Client: The target is the bacterial HTH-type transcriptional repressor NsrR.

Target sequence: MQLTSFTDYGLRALIYLATLPEGELASISKVTEIYSVSRNHMVKIINRLGQLGYVETVRGKNGGIRLGMPADQIVLGDVVRAIEPLQIVNCSEDFCHITPACRLKGILDSARLAFLAELDRHTLASLISDNPPLRVLLDRPVA

Starting binder: GEEEEEEEERREARRVRRASWRLLRLMREAVARGDGEAAERYRRELRRILRANGHLKPFRENVEGHMDRLEAELQ

Co-folded model of the target and the binder:
């Protein structure tokens, strides 16, 4: 099972931004460089995260991007609910005629909820806390 | 001009987002300590701000999702 590329790189972008010191901005170019992702793809991801409030864009010559809220307030399950399409099967009656009696939908809904429940135990801050190896891999100074 | 108006709109949106996240944090803290009365006060204020800023629809819907999940914890 694999998250969409959009969600995967969206979470990775947030992780990078969480490593920034208070007040520091990052460029989109730096994020694309670190993760080897196309600029066009990353721009779309950053725009969506900005609309949702997870990223703040500062315009102008000395502008850039940063987290739009504190990392310890960003729960991973909330981000995934906002940006990952989580429909596991198409159970609409237009697509599947057995939907009214289908137990598969109920079982898969339970699995989806369990996946999200695990993500709900973690914040963006918890991924970077006391994690010098991560900072080295992200080209950040080790505190 | 038009550039100055766009910048003022961005500043206003930033202020709204910051106020909303602060209220959501206060609501989360109230839920965590079991203070349903405080949680409801923060929820009402947060909903008021979001309704007054309906032009920020993706943000509003995202925050409402957070509020709904917090309300479920009070049950």
């Amino acid at each position: 099972m694999q998250l969409t590329s959009f969600t995967d790189y969206g979470l990775r972008a947030l992780i990078y931004l969480a490593t920034l010191p208070e007040g520091e901005l990052a460029s989109i170019s730096k994020v694309t460089e670190i993760y080897s992702v196309s600029r066009n793809h990353m721009v779309k991801i950053i725009n969506r995260l900005g609309q949702l409030g997870y990223v703040e864009t500062v315009r102008g010559k000395n502008g850039g991007i940063r987290l739009g809220m504190p990392a310890d307030q960003i729960v991973l399950g909330d981000v995934v609910r906002a940006i990952e399409p989580l429909q596991i099967v198409n159970c609409s009656e237009d697509f599947c005629h057995i939907t009214p009696a289908c137990r598969l939908k109920g079982i898969l809904d339970s699995a989806r909820l369990a996946f999200l429940a695990e993500l709900d135990r973690h914040t963006l801050a918890s991924l970077i806390s006391d994690n010098p190896p991560l900072r080295v891999l992200l080209d950040r100074p080790v505190a | 001009g038009e550039e100055e108006e766009e910048e003022e709109e961005r500043r206003e949106a930033r202020r709204v987002r910051r106020a909303s996240w602060r209220l959501l944090r206060l609501m989360r803290e109230a839920v965590a300590r079991g203070d349903g009365e405080a949680a409801e006060r923060y929820r009402r204020e947060l909903r008021r701000i979001l309704r007054a800023n309906g032009h920020l629809k993706p943000f509003r819907e995202n925050v409402e999702g957070h509020m709904d999940r917090l309300e479920a914890e009070l049950q």

Consultant: All structures and binding outcomes here are computed predictions, not measurements.

Client: The binder's Arg10 lies against the like-charged target Arg59, and its Arg17 grazes target Gly53. Does a variant with Arg10His and Arg17Lys lose affinity?

Consultant: No, it gains a great deal of predicted affinity and becomes the template, the design that further swaps build on. His10 rests against target Thr57 and Arg59 and hydrogen-bonds to the Thr57 backbone. Lys17 bonds to the backbone of target Gly50, and binder Trp21 now meets target Tyr54. Less repulsion and the new bonds probably help, though neither swap can take sole credit.

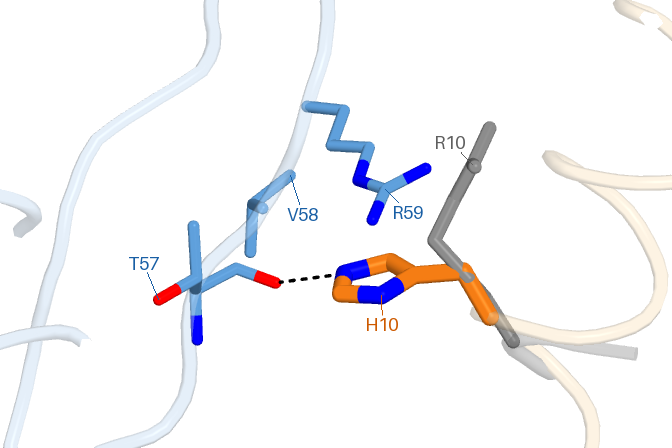
Arg10His near target Thr57 and Arg59, with the old side chain gray, the new one orange and target residues blue. In every panel, a dashed line is a polar contact in that particular model; the description keeps to bonds found in a majority of the models.

Client: The binder's Gly54, in a loop, and Glu73, in helix 3, make no lasting target contact. If built, would a variant with Gly54Pro and Glu73Arg beat the template?

Consultant: Most likely, yes, and both swaps are carried forward. Neither new residue settles against the target, so contacts don't explain the predicted gain.

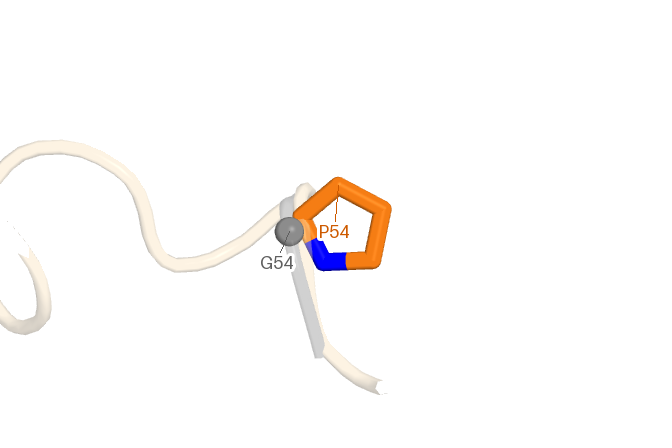
Gly54Pro, with no target residue near enough to draw.

Client: Binder Lys17 bonds to the backbone of target Gly50, and binder Pro58 leans on target Gln51. Do Lys17Ser and Pro58Ile weaken or strengthen binding?

Consultant: They weaken predicted binding greatly. Ser17 only brushes target Gly53. Ile58 reaches target Gln51 and Leu52, and binder Arg14 gains a salt bridge to target Glu56. Losing lysine's bond or proline's rigidity may outweigh those additions.

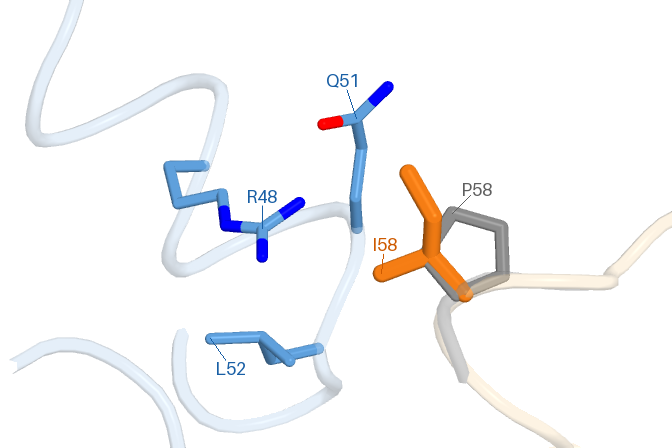
Pro58Ile beside target Arg48, Gln51 and Leu52.

Client: Binder Leu24 skims target Gln73, while binder His66 touches and hydrogen-bonds to target Tyr54 and Asp78. Suppose Leu24Asn and His66Arg are introduced. What happens to binding?

Consultant: It is expected to weaken. Asn24 still skims Gln73. Arg66 forms a salt bridge with target Asp78 and bonds to the backbone of target Gln73, but leaves Tyr54. A long, flexible side chain may suit this spot poorly despite its complementary charge.

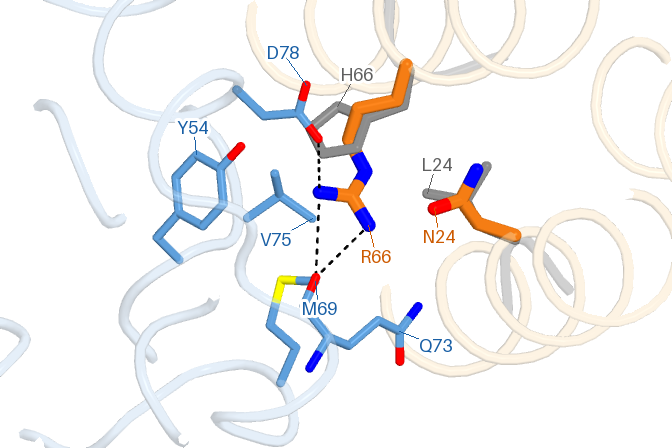
His66Arg and Leu24Asn with target Tyr54, Gln73 and Asp78.

Client: Binder Pro58 meets target Gln51, and binder Arg69 pairs with target Asp78 while lying against target Arg81. Does the variant with Pro58Ser and Arg69Lys lose affinity?

Consultant: Yes, predicted affinity falls sharply. No reliable bound arrangement emerges, so there are no new contacts to interpret. Helix 3 may need proline's shape, arginine's reach or both.

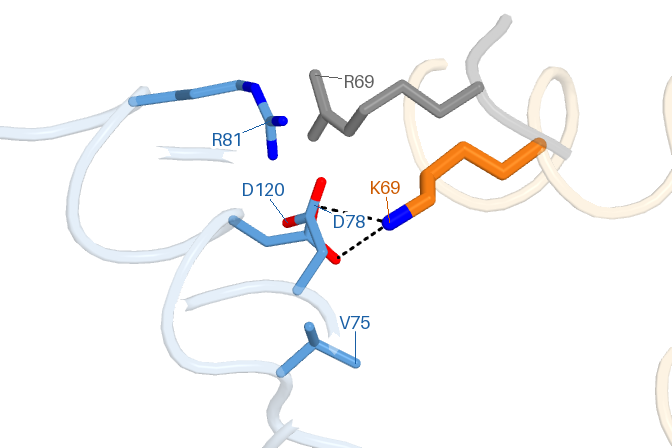
Arg69Lys near target Asp78 and Arg81.

Client: Binder Arg28 grazes target Val75 and Asp78. Binder Phe59 covers target Gly53 and shares a backbone hydrogen bond with target Gln51. Would a variant with Arg28Phe and Phe59His beat the template?

Consultant: Probably not; it is predicted to fall far short, with no dependable placement on the target. The smaller, more polar histidine may cover Gly53 poorly, but Arg28Phe could also be responsible.

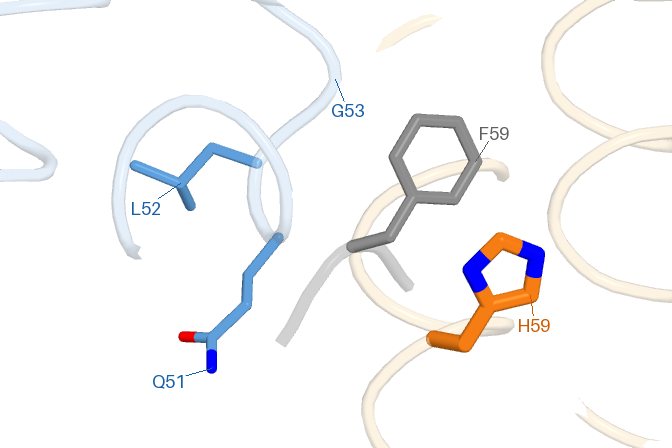
Phe59His alongside target Gln51, Leu52 and Gly53.

Client: The template still has Leu24 just reaching target Gln73, and His66 bonded to target Tyr54 and Asp78. Do Leu24Ser and His66Arg weaken or strengthen binding?

Consultant: They weaken it greatly in the prediction. Arg66 again pairs with target Asp78, Ser24 has no lasting contact, and binder Trp21 loses its backbone hydrogen bond with target Gln73. Only position 24 differs from the earlier Asn24 variant, so serine accounts for the extra drop, perhaps by giving nearby Trp21 less support.

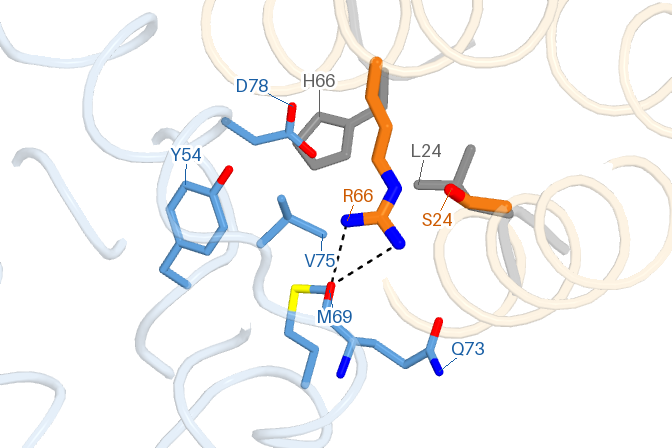
His66Arg and Leu24Ser with target Tyr54, Gln73 and Asp78.

Client: Binder His10 bonds to the backbone of target Thr57, and binder Arg25 pairs with target Asp72 and touches target Gln73. Suppose His10Arg and Arg25Val go in. What happens?

Consultant: Binding is predicted to weaken. Arg10 gives up the Thr57 bond and sits by the positive target Arg59 again. Val25 still touches Gln73 but cannot form a salt bridge, and binder Trp21 loses its bond to that glutamine. Both swaps plausibly worsen the charge match.

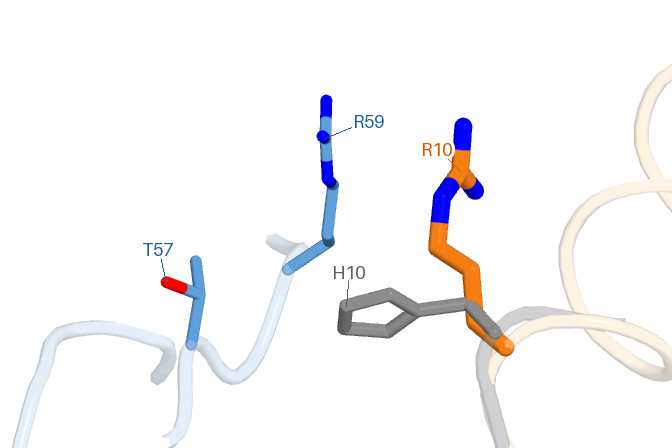
His10Arg next to target Thr57 and Arg59.

Client: With binder Pro58 against target Gln51, and binder His66 against target Tyr54 and Asp78, do Pro58Asp and His66Arg cost affinity?

Consultant: Yes, the computed loss is large. Asp58 gains a salt bridge to target Arg48, Arg66 one to target Asp78, and binder Arg14 one to target Glu56. Charges must shed water to pair, so these bridges may not repay the loss of proline and of histidine's contact with Tyr54.

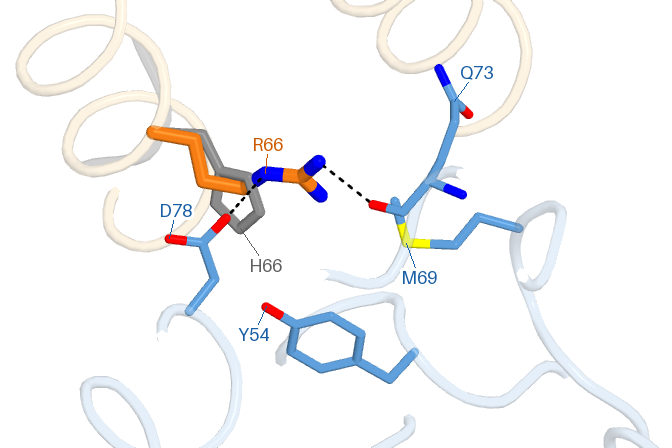
His66Arg among target Tyr54, Met69, Gln73 and Asp78.

Client: Binder Glu7 brushes target Arg59, and binder Phe59 lies over target Gly53. If built, would a variant with Glu7Asp and Phe59Leu outdo the template?

Consultant: Probably not; its predicted binding is far weaker. Asp7 has no stable contact. Leu59 keeps the backbone bond to target Gln51 but no longer covers Gly53, and binder His66 stops resting against target Tyr54. Glycine leaves backbone exposed, which a broad ring may cover better than a branched chain.

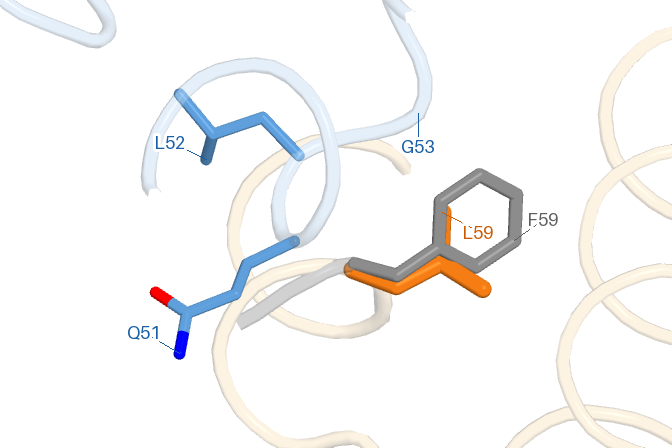
Phe59Leu beside target Gln51, Leu52 and Gly53.

Client: Binder Arg14 touches target Glu56. Binder Asn62 nestles against target Leu52 and Tyr54, hydrogen-bonding to the leucine's backbone and to the tyrosine. Do Arg14Lys and Asn62Leu weaken or strengthen binding?

Consultant: They weaken modelled binding severely, leaving no trustworthy bound structure. Leucine's side chain cannot make asparagine's hydrogen bonds, a likely cause, although the swaps are not separated.

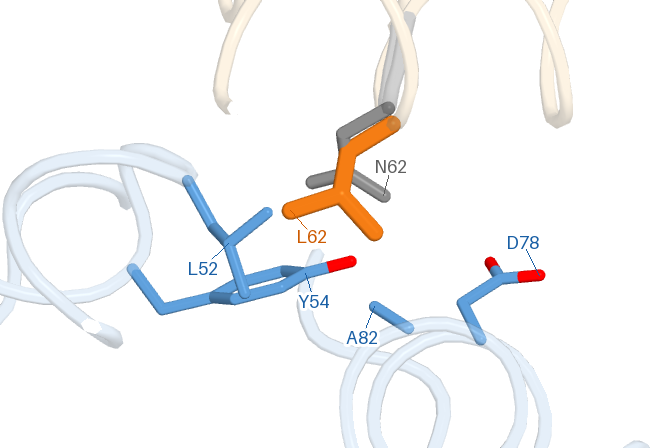
Asn62Leu laid onto the earlier design's pose, near target Leu52 and Tyr54.

Client: Suppose Arg14Thr and His66Ile are introduced, where the arginine touches target Glu56 and the histidine bonds to target Tyr54 and Asp78. What happens to binding?

Consultant: It is predicted to improve, and this variant becomes the template. Thr14 still touches Glu56, while Ile66 sits against Asp78 with neither of histidine's hydrogen bonds. The contacts alone don't explain the gain; compact side chains may simply cost less to hold in place.

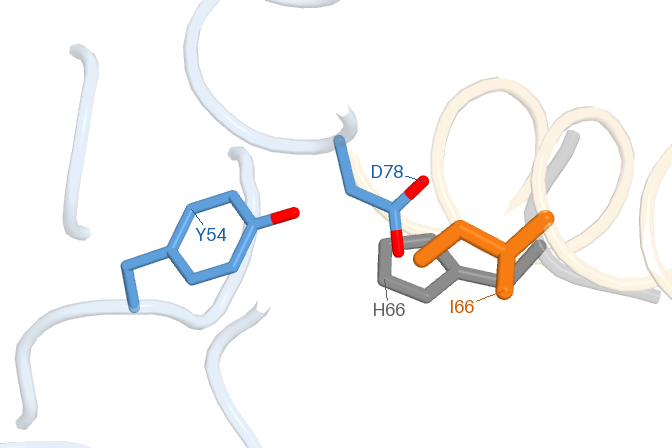
His66Ile with target Tyr54 and Asp78.

Client: Binder Arg18 forms a salt bridge with target Glu56, close to target Arg66, and binder Ile66 rests on target Asp78. Does the variant with Arg18Asn and Ile66Tyr lose affinity?

Consultant: Yes, much predicted affinity is lost. Asn18 merely grazes target Gly68, while Tyr66 touches target Asp78 and hydrogen-bonds to target Tyr54. The missing salt bridge is a plausible cause, and tyrosine's bulk may add to it.

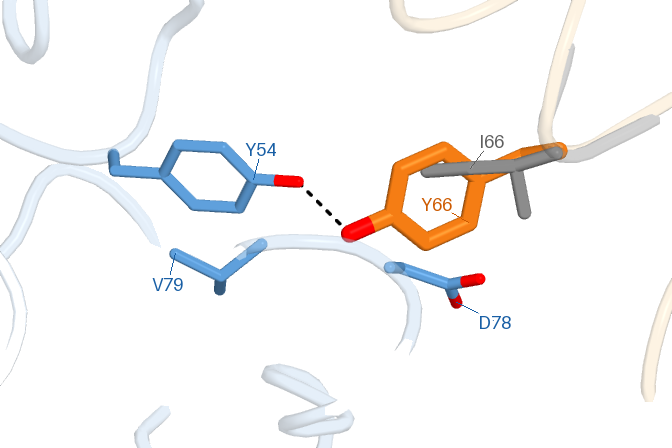
Ile66Tyr near target Tyr54, Asp78 and Val79.

Client: Binder Phe59 contacts target Gln51 and Gly53, and binder Ile66 contacts target Asp78. Would a variant built with Phe59Tyr and Ile66Lys beat the template?

Consultant: Probably not; it is expected to fall short. Tyr59 adds contact with target Leu52, and Lys66 bonds to target Tyr54. However, binder Trp21 loses its hold on target Gly53, and binder Asn62 no longer nestles against Tyr54. The new contacts seem to come at their neighbours' expense.

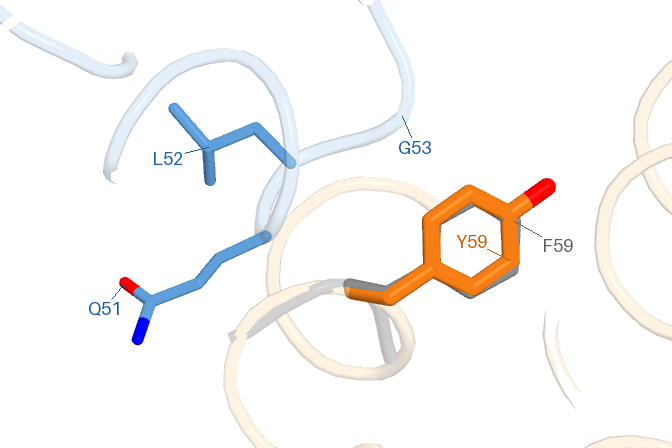
Phe59Tyr alongside target Gln51, Leu52 and Gly53.

Client: Binder Asn62 bonds to target Leu52 and Tyr54, a helical turn from where binder Ile66 meets target Asp78. Do Asn62Leu and Ile66Arg weaken or strengthen binding?

Consultant: They weaken it drastically in the prediction, and the binder finds no convincing placement. Both Leu62 variants share this result, which points toward asparagine's hydrogen bonds, though arginine at binder position 66 also appears only in losing variants.

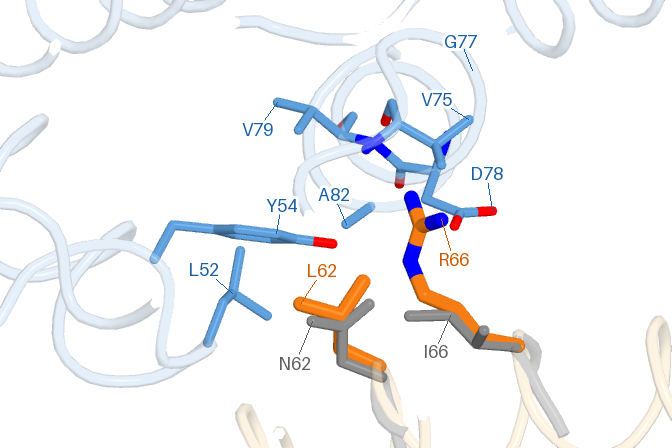
Asn62Leu and Ile66Arg laid onto the earlier design's pose, near target Leu52, Tyr54 and Asp78.

Client: Binder Arg25 pairs with target Asp72 and lies along target Gln73, while binder Ile66 touches target Asp78. Suppose Arg25Ser and Ile66His are introduced. What follows?

Consultant: Predicted binding weakens. His66 recovers its hydrogen bonds to target Tyr54 and Asp78, but Ser25 loses the salt bridge and hardly reaches Gln73. The cost may come from that lost bridge, from giving up isoleucine, or from both.

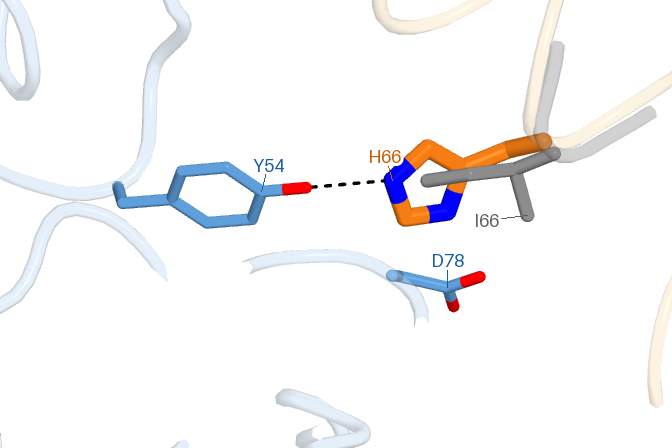
Ile66His with target Tyr54 and Asp78.

Client: Which design comes out best overall?

Consultant: The template carrying Arg10His, Arg14Thr, Arg17Lys, Gly54Pro, His66Ile and Glu73Arg. It is predicted to bind far better than the start, with a confidently modelled interface.

Final binder: GEEEEEEEEHREATRVKRASWRLLRLMREAVARGDGEAAERYRRELRRILRANPHLKPFRENVEGIMDRLEARLQ

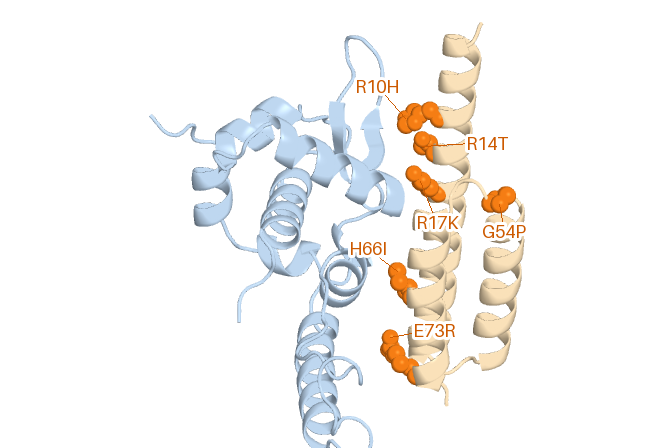
The whole final complex, with the target pale blue, the binder pale orange and side chains that differ from the start as orange spheres.

Client: What does this target want from a binder?

Consultant: The swaps come in pairs, so preferences at single positions are mostly inferred. On binder helix 1, the predictions favor hydrogen-bonding side chains that reach target backbone: His10 to target Thr57 and Lys17 to target Gly50. They favor arginines at 18 and 25, pairing with target Glu56 and Asp72, while a compact threonine serves at 14. Binder Trp21, never swapped, spreads its ring over target Gly53, Tyr54 and Met69.

On helix 3, they favor rigid Pro58 against target Gln51, aromatic Phe59 over target Gly53, and the small amide of Asn62 bonding to target Leu52 and Tyr54. Facing target Asp78, they favor a compact, nonpolar Ile66, with Arg69 supplying the salt bridge.

They lean against arginine at binder position 10, serine at 24, leucine at 62, and long or bulky side chains at 66. They also discourage trading these established contacts for extra salt bridges, since several variants gain one and still lose predicted affinity.